The target is endoribonuclease YbeY from Bdellovibrionales.

Target sequence: MEILFVNKTKTEIPETFLMDWSEAIVSSLVERDVLIPSEVEELVAVFVDEEKIRELNLNFRSKDKATDVLSFAPVEESSLGELVFCIEVIRENAKEHKLSFEQELAYMYLHGVLHLLGFEHETNEEDAKEMFDLQDSIFENLSGQFF

Starting binder sequence: RRRRRRRRRRRIRRKLRRLGRKGRRVFRKLERLASGDSAEPPEEREERFGFYLMIYEEILEDLRKLLQ

Structure prediction before any mutation:
């Protein structure tokens, strides 16, 4: 699965890091028998500033407030969809969680991918626990390779 | 010298084919978003169209660089 980048900010994005992280996540999901449709070839990662994310949230409010990652269902079957990240939100969350920018981005990206795969955390506590347990297990297992 | 030129031409052809495939995938998304067949609001379609348009512009720049 390829990442297509859209950077609407002046901040440089660690694209190679995120591509390597995404590849590792996909391998981990396959090992855990989590199905990724075979027709999926790509995902779009969009980076925006606070002004833009605020505009998007006002206009397209179907949002997961717990993670600050905006997602769009795929336009067609060769895509997993689009994930929209706010640079300032990543920085604030990293500071709060005592993580580097890359660590926080990696965590938020993993969450976004699981959400696009159909995992939920707003419907009931059992589904939320399943999603976060999977998410945290993957992040913990892969952290030694990346961090 | 003749072997270097042949290897360079093969690299250029592979890059052109890869960019061509990526361009066709991106163009399909532009078409789907422009058609208005989805249930999403027009403003959302326009924003997402902009994402893929930026990607397409990058493909054109990559093509331009191959000719240098």
């Amino acid at each position: 699965m390829e990442i297509l980048f859209v950077n609407k900010t002046k901040t440089e994005i660690p694209e190679t890091f995120l591509m390597d992280w995404s590849e590792a996540i996909v391998s981990s999901l396959v090992e855990r028998d989590v199905l990724i449709p075979s027709e999926v070839e790509e995902l779009v990662a969009v980076f925006v500033d606070e002004e833009k994310i605020r505009e998007l949230n006002l206009n397209f409010r179907s949002k997961d407030k717990a993670t600050d990652v905006l997602s769009f269902a795929p336009v067609e079957e060769s895509s997993l969809g689009e994930l929209v990240f706010c640079i300032e939100v990543i920085r604030e969350n990293a500071k709060e969680h005592k993580l580097s920018f890359e660590q926080e981005l990696a965590y938020m990206y993993l969450h976004g991918v699981l959400h696009l795969l159909g995992f939920e955390h707003e419907t009931n506590e059992e589904d939320a626990k399943e999603m976060f347990d999977l998410q945290d297990s993957i992040f913990e297992n892969l952290s030694g390779q990346f961090f | 010298r003749r072997r270097r030129r042949r290897r360079r031409r093969r690299r250029i052809r592979r890059k052109l084919r890869r960019l061509g495939r990526k361009g066709r995938r991106v163009f399909r998304k532009l078409e789907r978003l422009a058609s208005g067949d989805s249930a999403e609001p027009p403003e959302e379609r326009e924003e997402r169209f902009g994402f893929y348009l930026m990607i397409y512009e990058e493909i054109l720049e990559d093509l331009r660089k191959l000719l240098q």

All structures and binding effects described here are computed, not measured.

## Variant 1: R18V and L33V

Problem: In the binder's first helix, Arg18 has no steady target contact and Leu33 rests on target Val75. Does R18V with L33V compromise recognition of the target?

Solution: No, predicted recognition improves, and this variant becomes the parent. Val33 still meets target Val75, while Val18 makes no lasting contact. The binder shifts: its Arg21 replaces Arg25 in pairing with target Glu2, and its Lys22 hydrogen-bonds to the backbone of target Phe5. The new seating may explain the gain, but neither mutation can be credited alone.

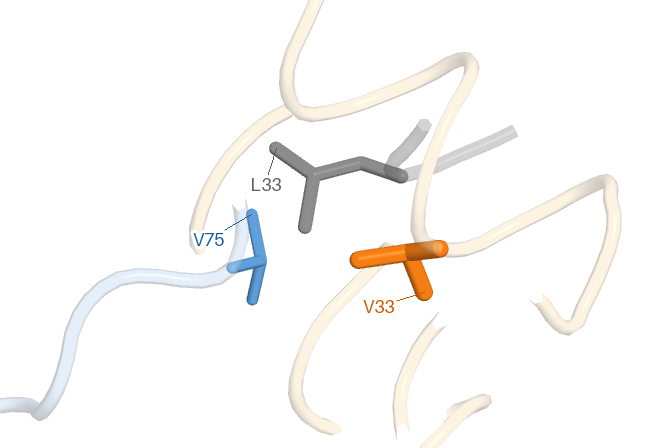
L33V beside target Val75, with the old side chain gray, the new one orange and the target blue. Dashes in these pictures mark polar contacts in a single prediction; some don't hold up in repeat predictions, and the text doesn't count them.

## Variant 2: R28N and F51H

Problem: Binder Arg28 grazes target Glu76 and Ser78. Phe51, in the binder's second helix, nestles among target Leu56, Phe60, Phe72, Glu82 and Val84. Is R28N with F51H worth making?

Solution: Probably not; binding is predicted to fall sharply. No reliable placement of the binder emerges. A polar histidine in a largely hydrophobic patch is a plausible cause, though the two mutations are not separated.

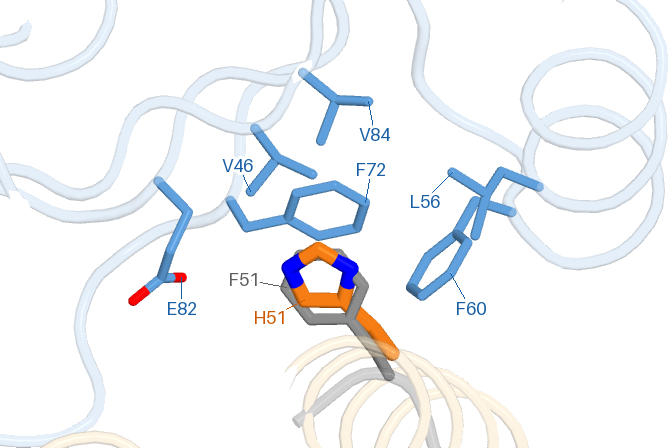
F51H among target Val46, Leu56, Phe60, Phe72, Glu82 and Val84.

## Variant 3: R25E and K29Y

Problem: In the binder's first helix, Arg25 forms salt bridges with target Glu41 and Glu42, and Lys29 with target Glu42 and Glu76. Is R25E with K29Y bad news for binding?

Solution: Yes, predicted binding suffers badly, and the complex cannot be modelled with confidence. Together the mutations remove two positive charges and add a negative one opposite a cluster of glutamates, probably turning attraction into repulsion.

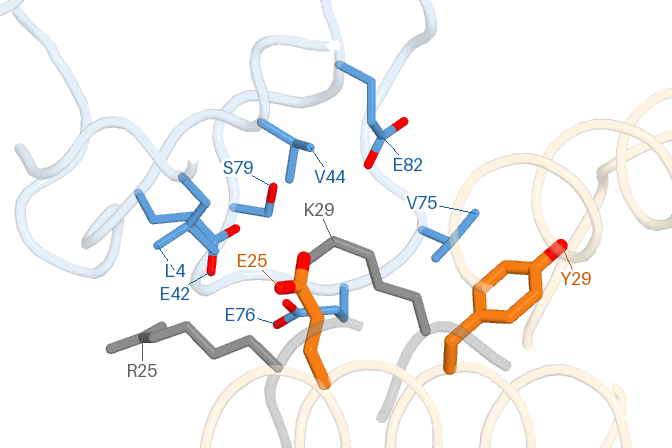
R25E and K29Y, laid onto the parent's pose, near target Leu4, Glu42, Val75 and Glu76.

## Variant 4: K22W and V33F

Problem: In the binder's first helix, Lys22 touches target Leu4 and bonds to the backbone of target Phe5, while Val33 meets target Val75. Does K22W with V33F compromise recognition?

Solution: Yes, predicted recognition is severely compromised. Binder Trp22 spreads over target Glu2, Ile3, Leu4 and Glu42 without the hydrogen bond, and binder Phe33 stays on target Val75. Binder Lys29 loses its salt bridge to target Glu76. Either bulky ring may disturb how the helix sits.

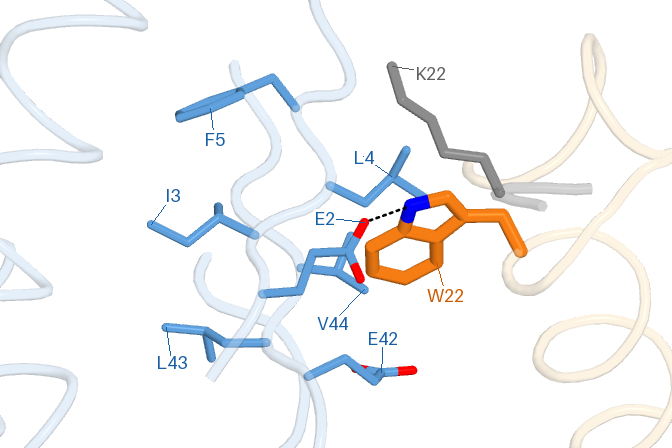
K22W beside target Glu2, Ile3, Leu4, Phe5 and Glu42.

## Variant 5: S38V

Problem: Ser38, in the binder's loop, has no consistent contact with the target. Is S38V worthwhile?

Solution: Not for binding; little change is expected, and the parent stays. Val38 reaches target Val75, while binder Arg48 loses its contact there. One contact may simply be replacing another.

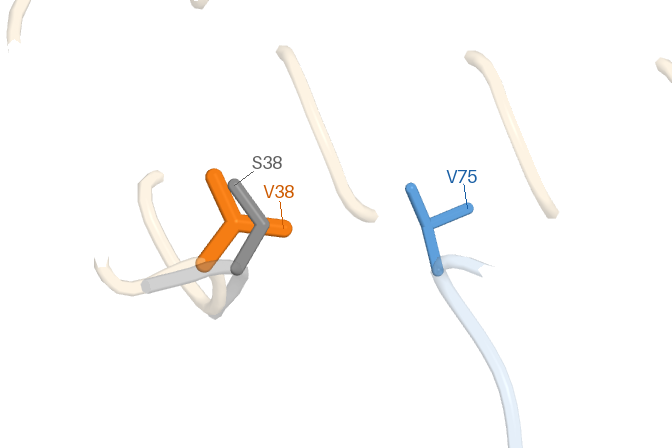
S38V beside target Val75.

## Variant 6: R48L and F51R

Problem: In the binder's second helix, Arg48 touches target Phe72 and Val75, bonds to the backbone of target Ala73 and pairs with target Glu82. Binder Phe51 occupies the hydrophobic patch. Does R48L with F51R spell trouble for binding?

Solution: Yes, computed binding suffers greatly. Binder Leu48 touches only target Val75. Binder Arg51 takes over the bonds to target Ala73 and Glu82 but gives up target Leu56 and Val84. Relocating the arginine apparently cannot replace having both an arginine and a buried aromatic ring.

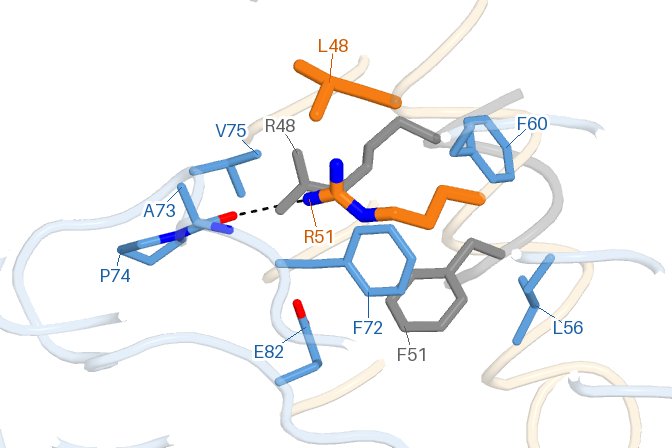
R48L and F51R among target Leu56, Phe60, Phe72, Ala73, Val75 and Glu82.

## Variant 7: R28Y

Problem: Arg28, in the binder's first helix, only brushes target Glu76 and Ser78. Does R28Y impair recognition?

Solution: Yes, recognition is predicted to be much poorer. Tyr28 finds no steady partner, and binder Lys22, Arg25 and Lys29 lose contacts with target Phe5, Leu4 and Glu76, respectively. A rigid ring may suit this polar loop poorly and unsettle the helix, even from a peripheral position.

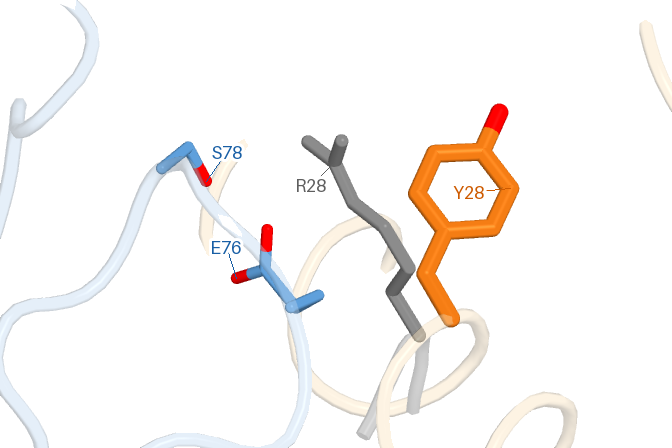
R28Y near target Glu76 and Ser78.

## Variant 8: R28Q

Problem: Binder Arg28 again starts in light contact with target Glu76 and Ser78. Would R28Q pay off?

Solution: Not for binding, which is predicted to stay about level, so the parent is kept. Gln28 skims the same residues. The positive charge seems dispensable here, and a flexible polar side chain appears to fit where tyrosine does not.

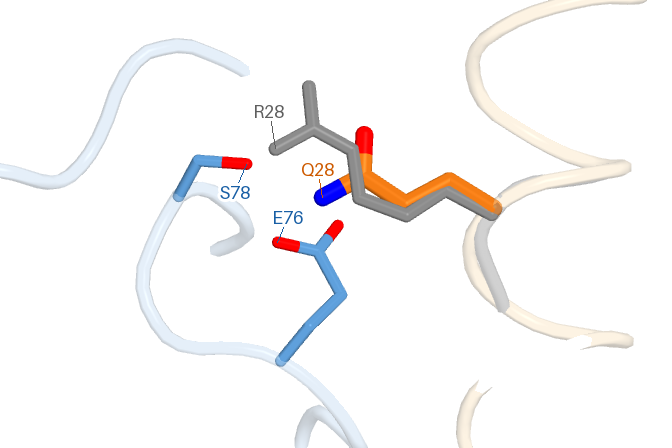
R28Q near target Glu76 and Ser78.

## Variant 9: R48N

Problem: Binder Arg48 lies against target Phe72 and Val75 and makes polar bonds to target Ala73 and Glu82. Is R48N bad news for binding?

Solution: Yes, predicted binding drops steeply, and no dependable bound structure is found. Asparagine is polar but short and uncharged, so it probably cannot span these partners. This single mutation points to Arg48 as important in its own right.

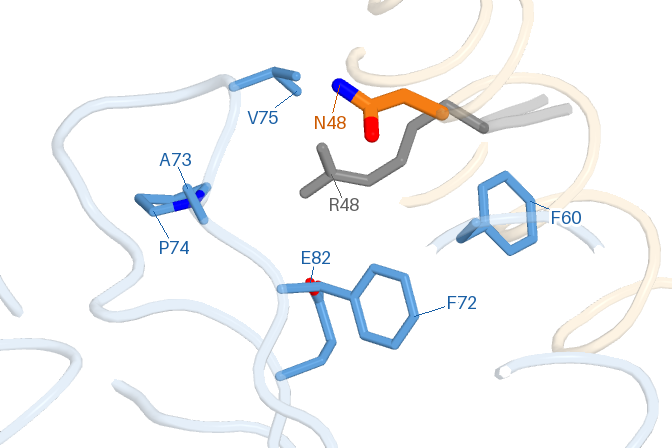
R48N near target Phe72, Ala73, Val75 and Glu82.

## Variant 10: K22G

Problem: Binder Lys22 leans on target Leu4 and hydrogen-bonds to the backbone of target Phe5. Does K22G compromise recognition?

Solution: Yes, modelled recognition is far weaker. Gly22 scarcely reaches that strand. The binder shifts, and its Arg25, Lys29 and Arg48 lose salt bridges to target Glu41, Glu76 and Glu82, respectively. Glycine removes the side chain and tends to destabilize helices, either of which could loosen the fit.

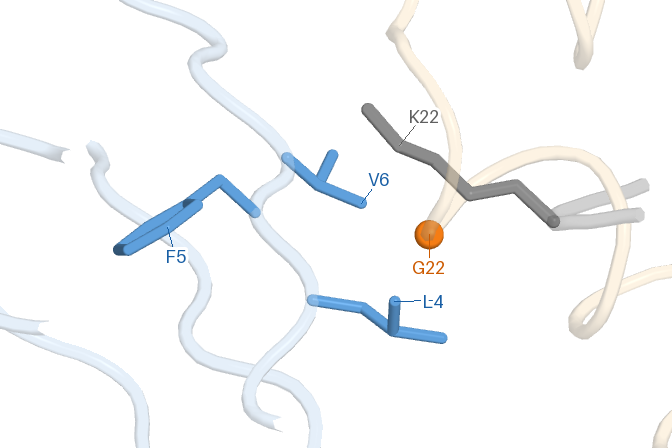
K22G beside target Leu4, Phe5 and Val6.

## Variant 11: R48W and I55L

Problem: Binder Arg48 engages target Phe72, Ala73, Val75 and Glu82. Farther along the same binder helix, Ile55 sits on target Val6 and Val46. Is R48W with I55L worth making?

Solution: Probably not; a large loss of binding is predicted, and the binder's position becomes uncertain. Tryptophan cannot form arginine's salt bridge and may be too broad for the site, although I55L could also contribute.

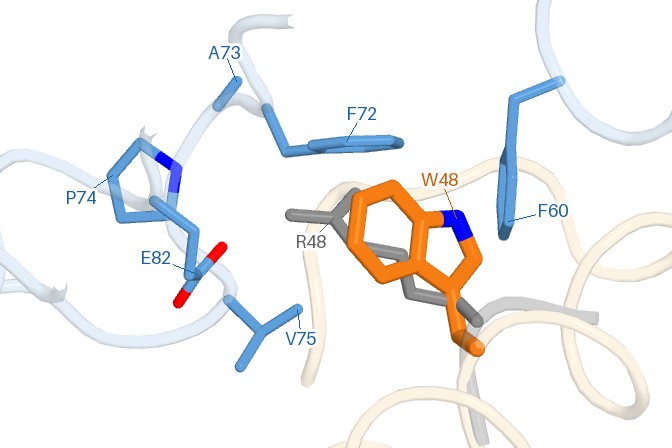
R48W near target Phe60, Phe72, Ala73, Val75 and Glu82.

## Variant 12: K22Y

Problem: Binder Lys22 contacts target Leu4 and the backbone of target Phe5. Does K22Y spell trouble for binding?

Solution: Yes, binding is expected to suffer heavily. Yet Tyr22 keeps both interactions and adds packing against target Phe5, so the contacts do not explain the loss. Tryptophan, glycine and tyrosine all remove a positive charge, which may matter near this acidic surface.

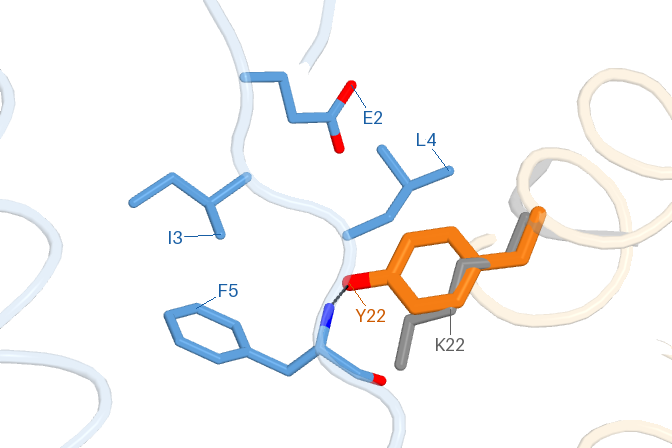
K22Y beside target Glu2, Ile3, Leu4 and Phe5.

## Variant 13: E47L

Problem: Glu47, in the binder's second helix, lies against target Phe60. Does E47L compromise recognition?

Solution: No, predicted recognition improves, and this variant becomes the parent. Leu47 contacts both Asn59 and Phe60 of the target. Elsewhere, binder Arg28 gains a salt bridge to target Glu76, and binder Ile59 reaches target Val6. Leucine probably suits the aromatic neighbor better than a carboxylate does, and shedding a negative charge may also help.

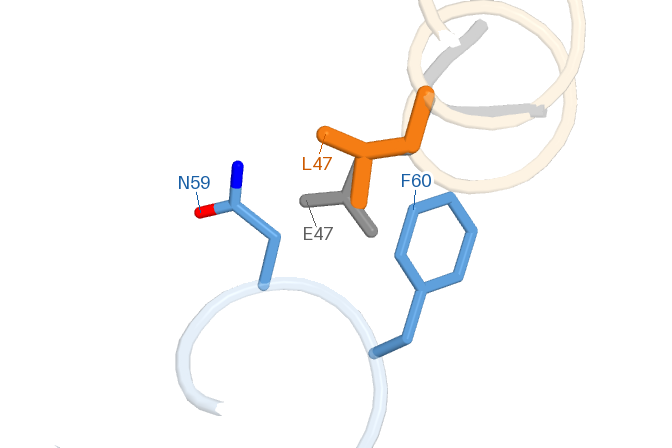
E47L beside target Asn59 and Phe60.

## Variant 14: L47H

Problem: Binder Leu47 now rests on target Asn59 and Phe60. Is L47H worthwhile?

Solution: Not for binding; no clear change is expected, and Leu47 stays. His47 keeps both neighbors and adds a hydrogen bond to the backbone of target Asn59, while binder Ile59 leaves target Val6. The tie suggests that removing glutamate matters more than adding a strongly hydrophobic group.

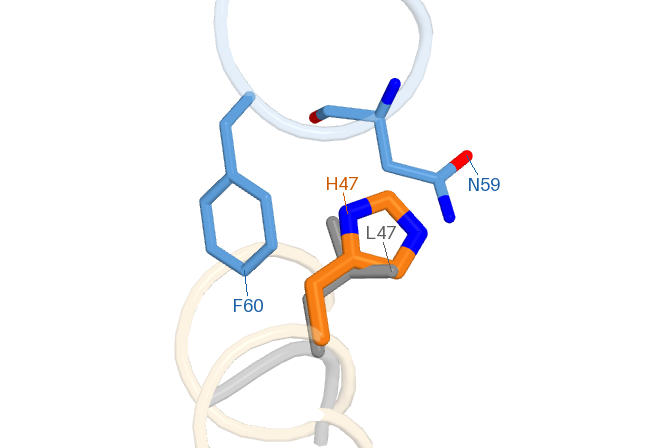
L47H beside target Asn59 and Phe60.

## Variant 15: K29F and E58K

Problem: Binder Lys29 pairs with target Glu42 and Glu76. Glu58, in the binder's second helix, lies along target Val6 and Asn7 and pairs with target Lys8. Is K29F with E58K bad news for binding?

Solution: Yes, predicted binding is far worse, with no trustworthy model of the complex. Phenylalanine cannot form salt bridges, and binder Lys58 would face another lysine on the target. Either change could account for the loss.

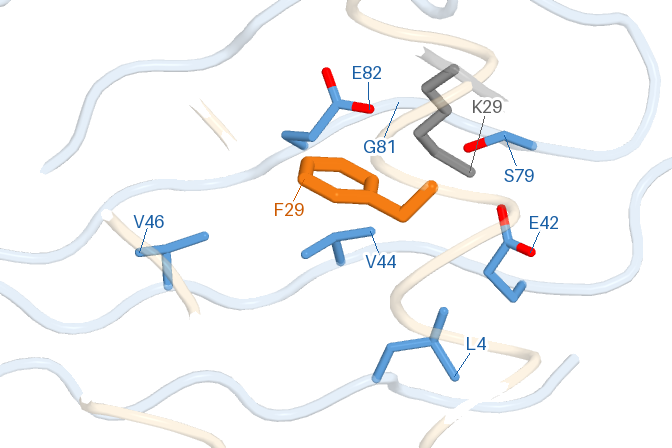
K29F, laid onto the parent's pose, near target Leu4, Glu42, Val44, Ser79 and Glu82.

## Variant 16: M54F

Problem: Met54, in the binder's second helix, touches target Lys8 and Lys52. Does M54F impair recognition?

Solution: Yes, predicted recognition declines. Phe54 keeps both neighbors, reaches target Val48 and bonds through its own backbone to target Lys8, but binder Ile59 loses target Val6. Flexible methionine may fit beside the lysines more easily than a rigid ring.

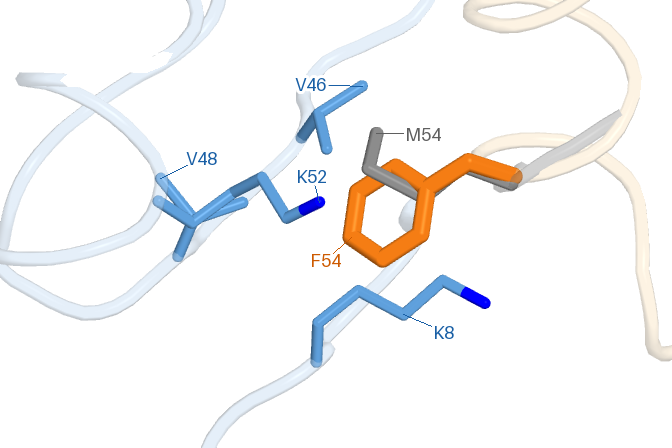
M54F among target Lys8, Val46, Val48 and Lys52.

## Variant 17: K22G and I55L

Problem: Binder Lys22 meets target Leu4 and Phe5, and binder Ile55 covers target Val6 and Val46. Would K22G with I55L pay off?

Solution: Probably not; binding is predicted to fall a long way. Binder Leu55 retains both valines and adds target Glu82, but binder Gly22 has no stable contact. K22G alone is very costly on the previous parent, so it probably suffices here, leaving the effect of I55L unknown.

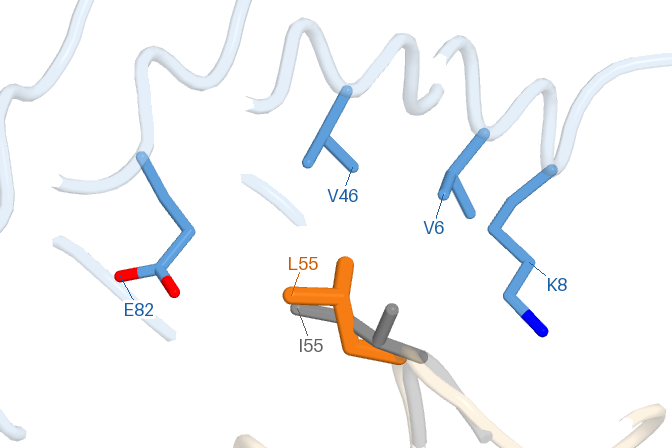
I55L among target Val6, Lys8, Val46 and Glu82.

## Variant 18: S38V and L53Q

Problem: Neither Ser38 in the binder's loop nor Leu53 in its second helix steadily touches the target. Does S38V with L53Q spell trouble for binding?

Solution: No, the prediction is roughly neutral, and the parent stays. Binder Val38 again reaches target Val75 without evident benefit. Binder Gln53 remains off the interface, which probably explains why it is tolerated.

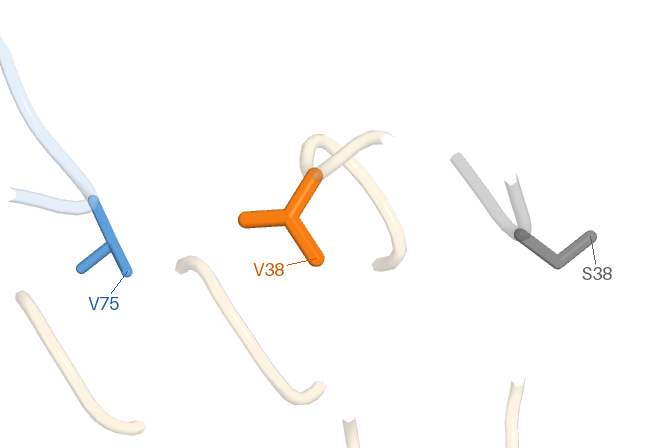
S38V beside target Val75, with the parent laid onto the variant's pose.

## Variant 19: V33F and Y52M

Problem: Binder Val33 and Tyr52 touch target Val75 from separate helices, and the tyrosine also hydrogen-bonds to target Glu82. Does V33F with Y52M compromise recognition?

Solution: Yes, computed recognition is severely compromised. Binder Phe33 loses steady contact, while binder Met52 keeps target Val75 but not Glu82. The missing hydroxyl or the added bulk could be responsible. Both variants containing V33F fare poorly, but neither isolates it.

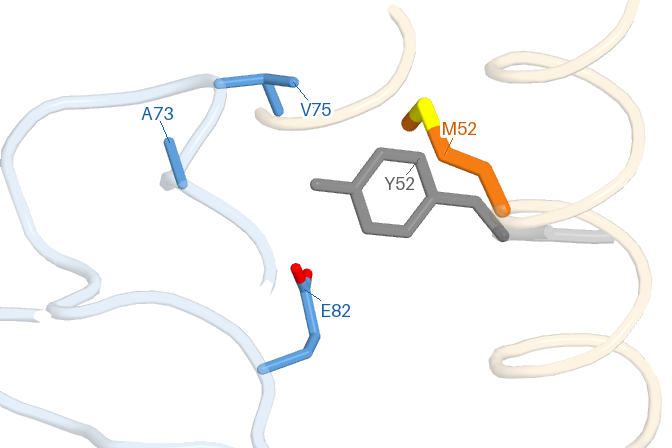
Y52M near target Ala73, Val75 and Glu82.

## What the predictions favor

The best design overall is variant 13, which carries R18V, L33V and E47L. It is predicted to bind better than the starting design, with a confidently modelled interface.

Final binder sequence: RRRRRRRRRRRIRRKLRVLGRKGRRVFRKLERVASGDSAEPPEERELRFGFYLMIYEEILEDLRKLLQ

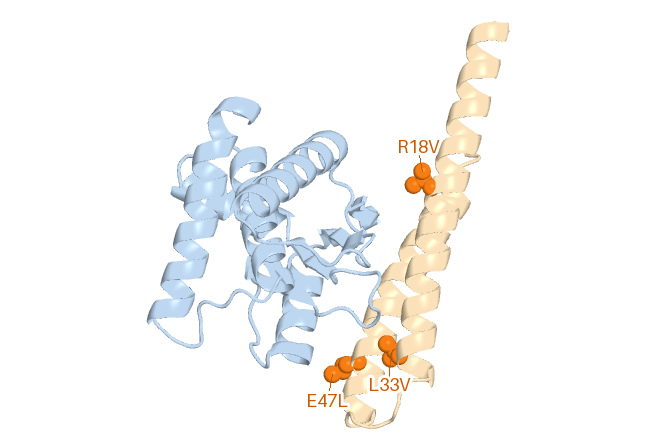
The final complex, with the target pale blue, the binder pale orange and the side chains changed by R18V, L33V and E47L as orange spheres.

On the binder's first helix, the predictions favor long, positive side chains. Arg21, Arg25 and Lys29 meet the target's Glu2, Glu41, Glu42 and Glu76, while binder Lys22 holds the target strand at Leu4 and Phe5. Binder position 28 accepts arginine or glutamine, and valines at 18 and 33 are favored as a pair.

On the second helix, they favor hydrophobic packing bordered by polar bonds. Binder Phe51 fills the patch around target Leu56, Phe60 and Phe72, and binder Ile55 covers target Val6 and Val46. Binder Tyr52 and Glu58 bond to target Glu82 and Lys8, respectively. Support for these four comes only from contacts and paired mutations. Single mutations support arginine at binder position 48, flexible methionine at 54, and leucine or histidine over glutamate at 47.

The predictions argue against removing positive charge at binder positions 22 and 48, and against tyrosine at 28 or phenylalanine at 54. Paired mutations also caution against breaking the salt bridges at 25, 29 and 58 or making 51 polar. Extra contacts alone, as with binder Tyr22, Val38 and Phe54, do not ensure better predicted binding.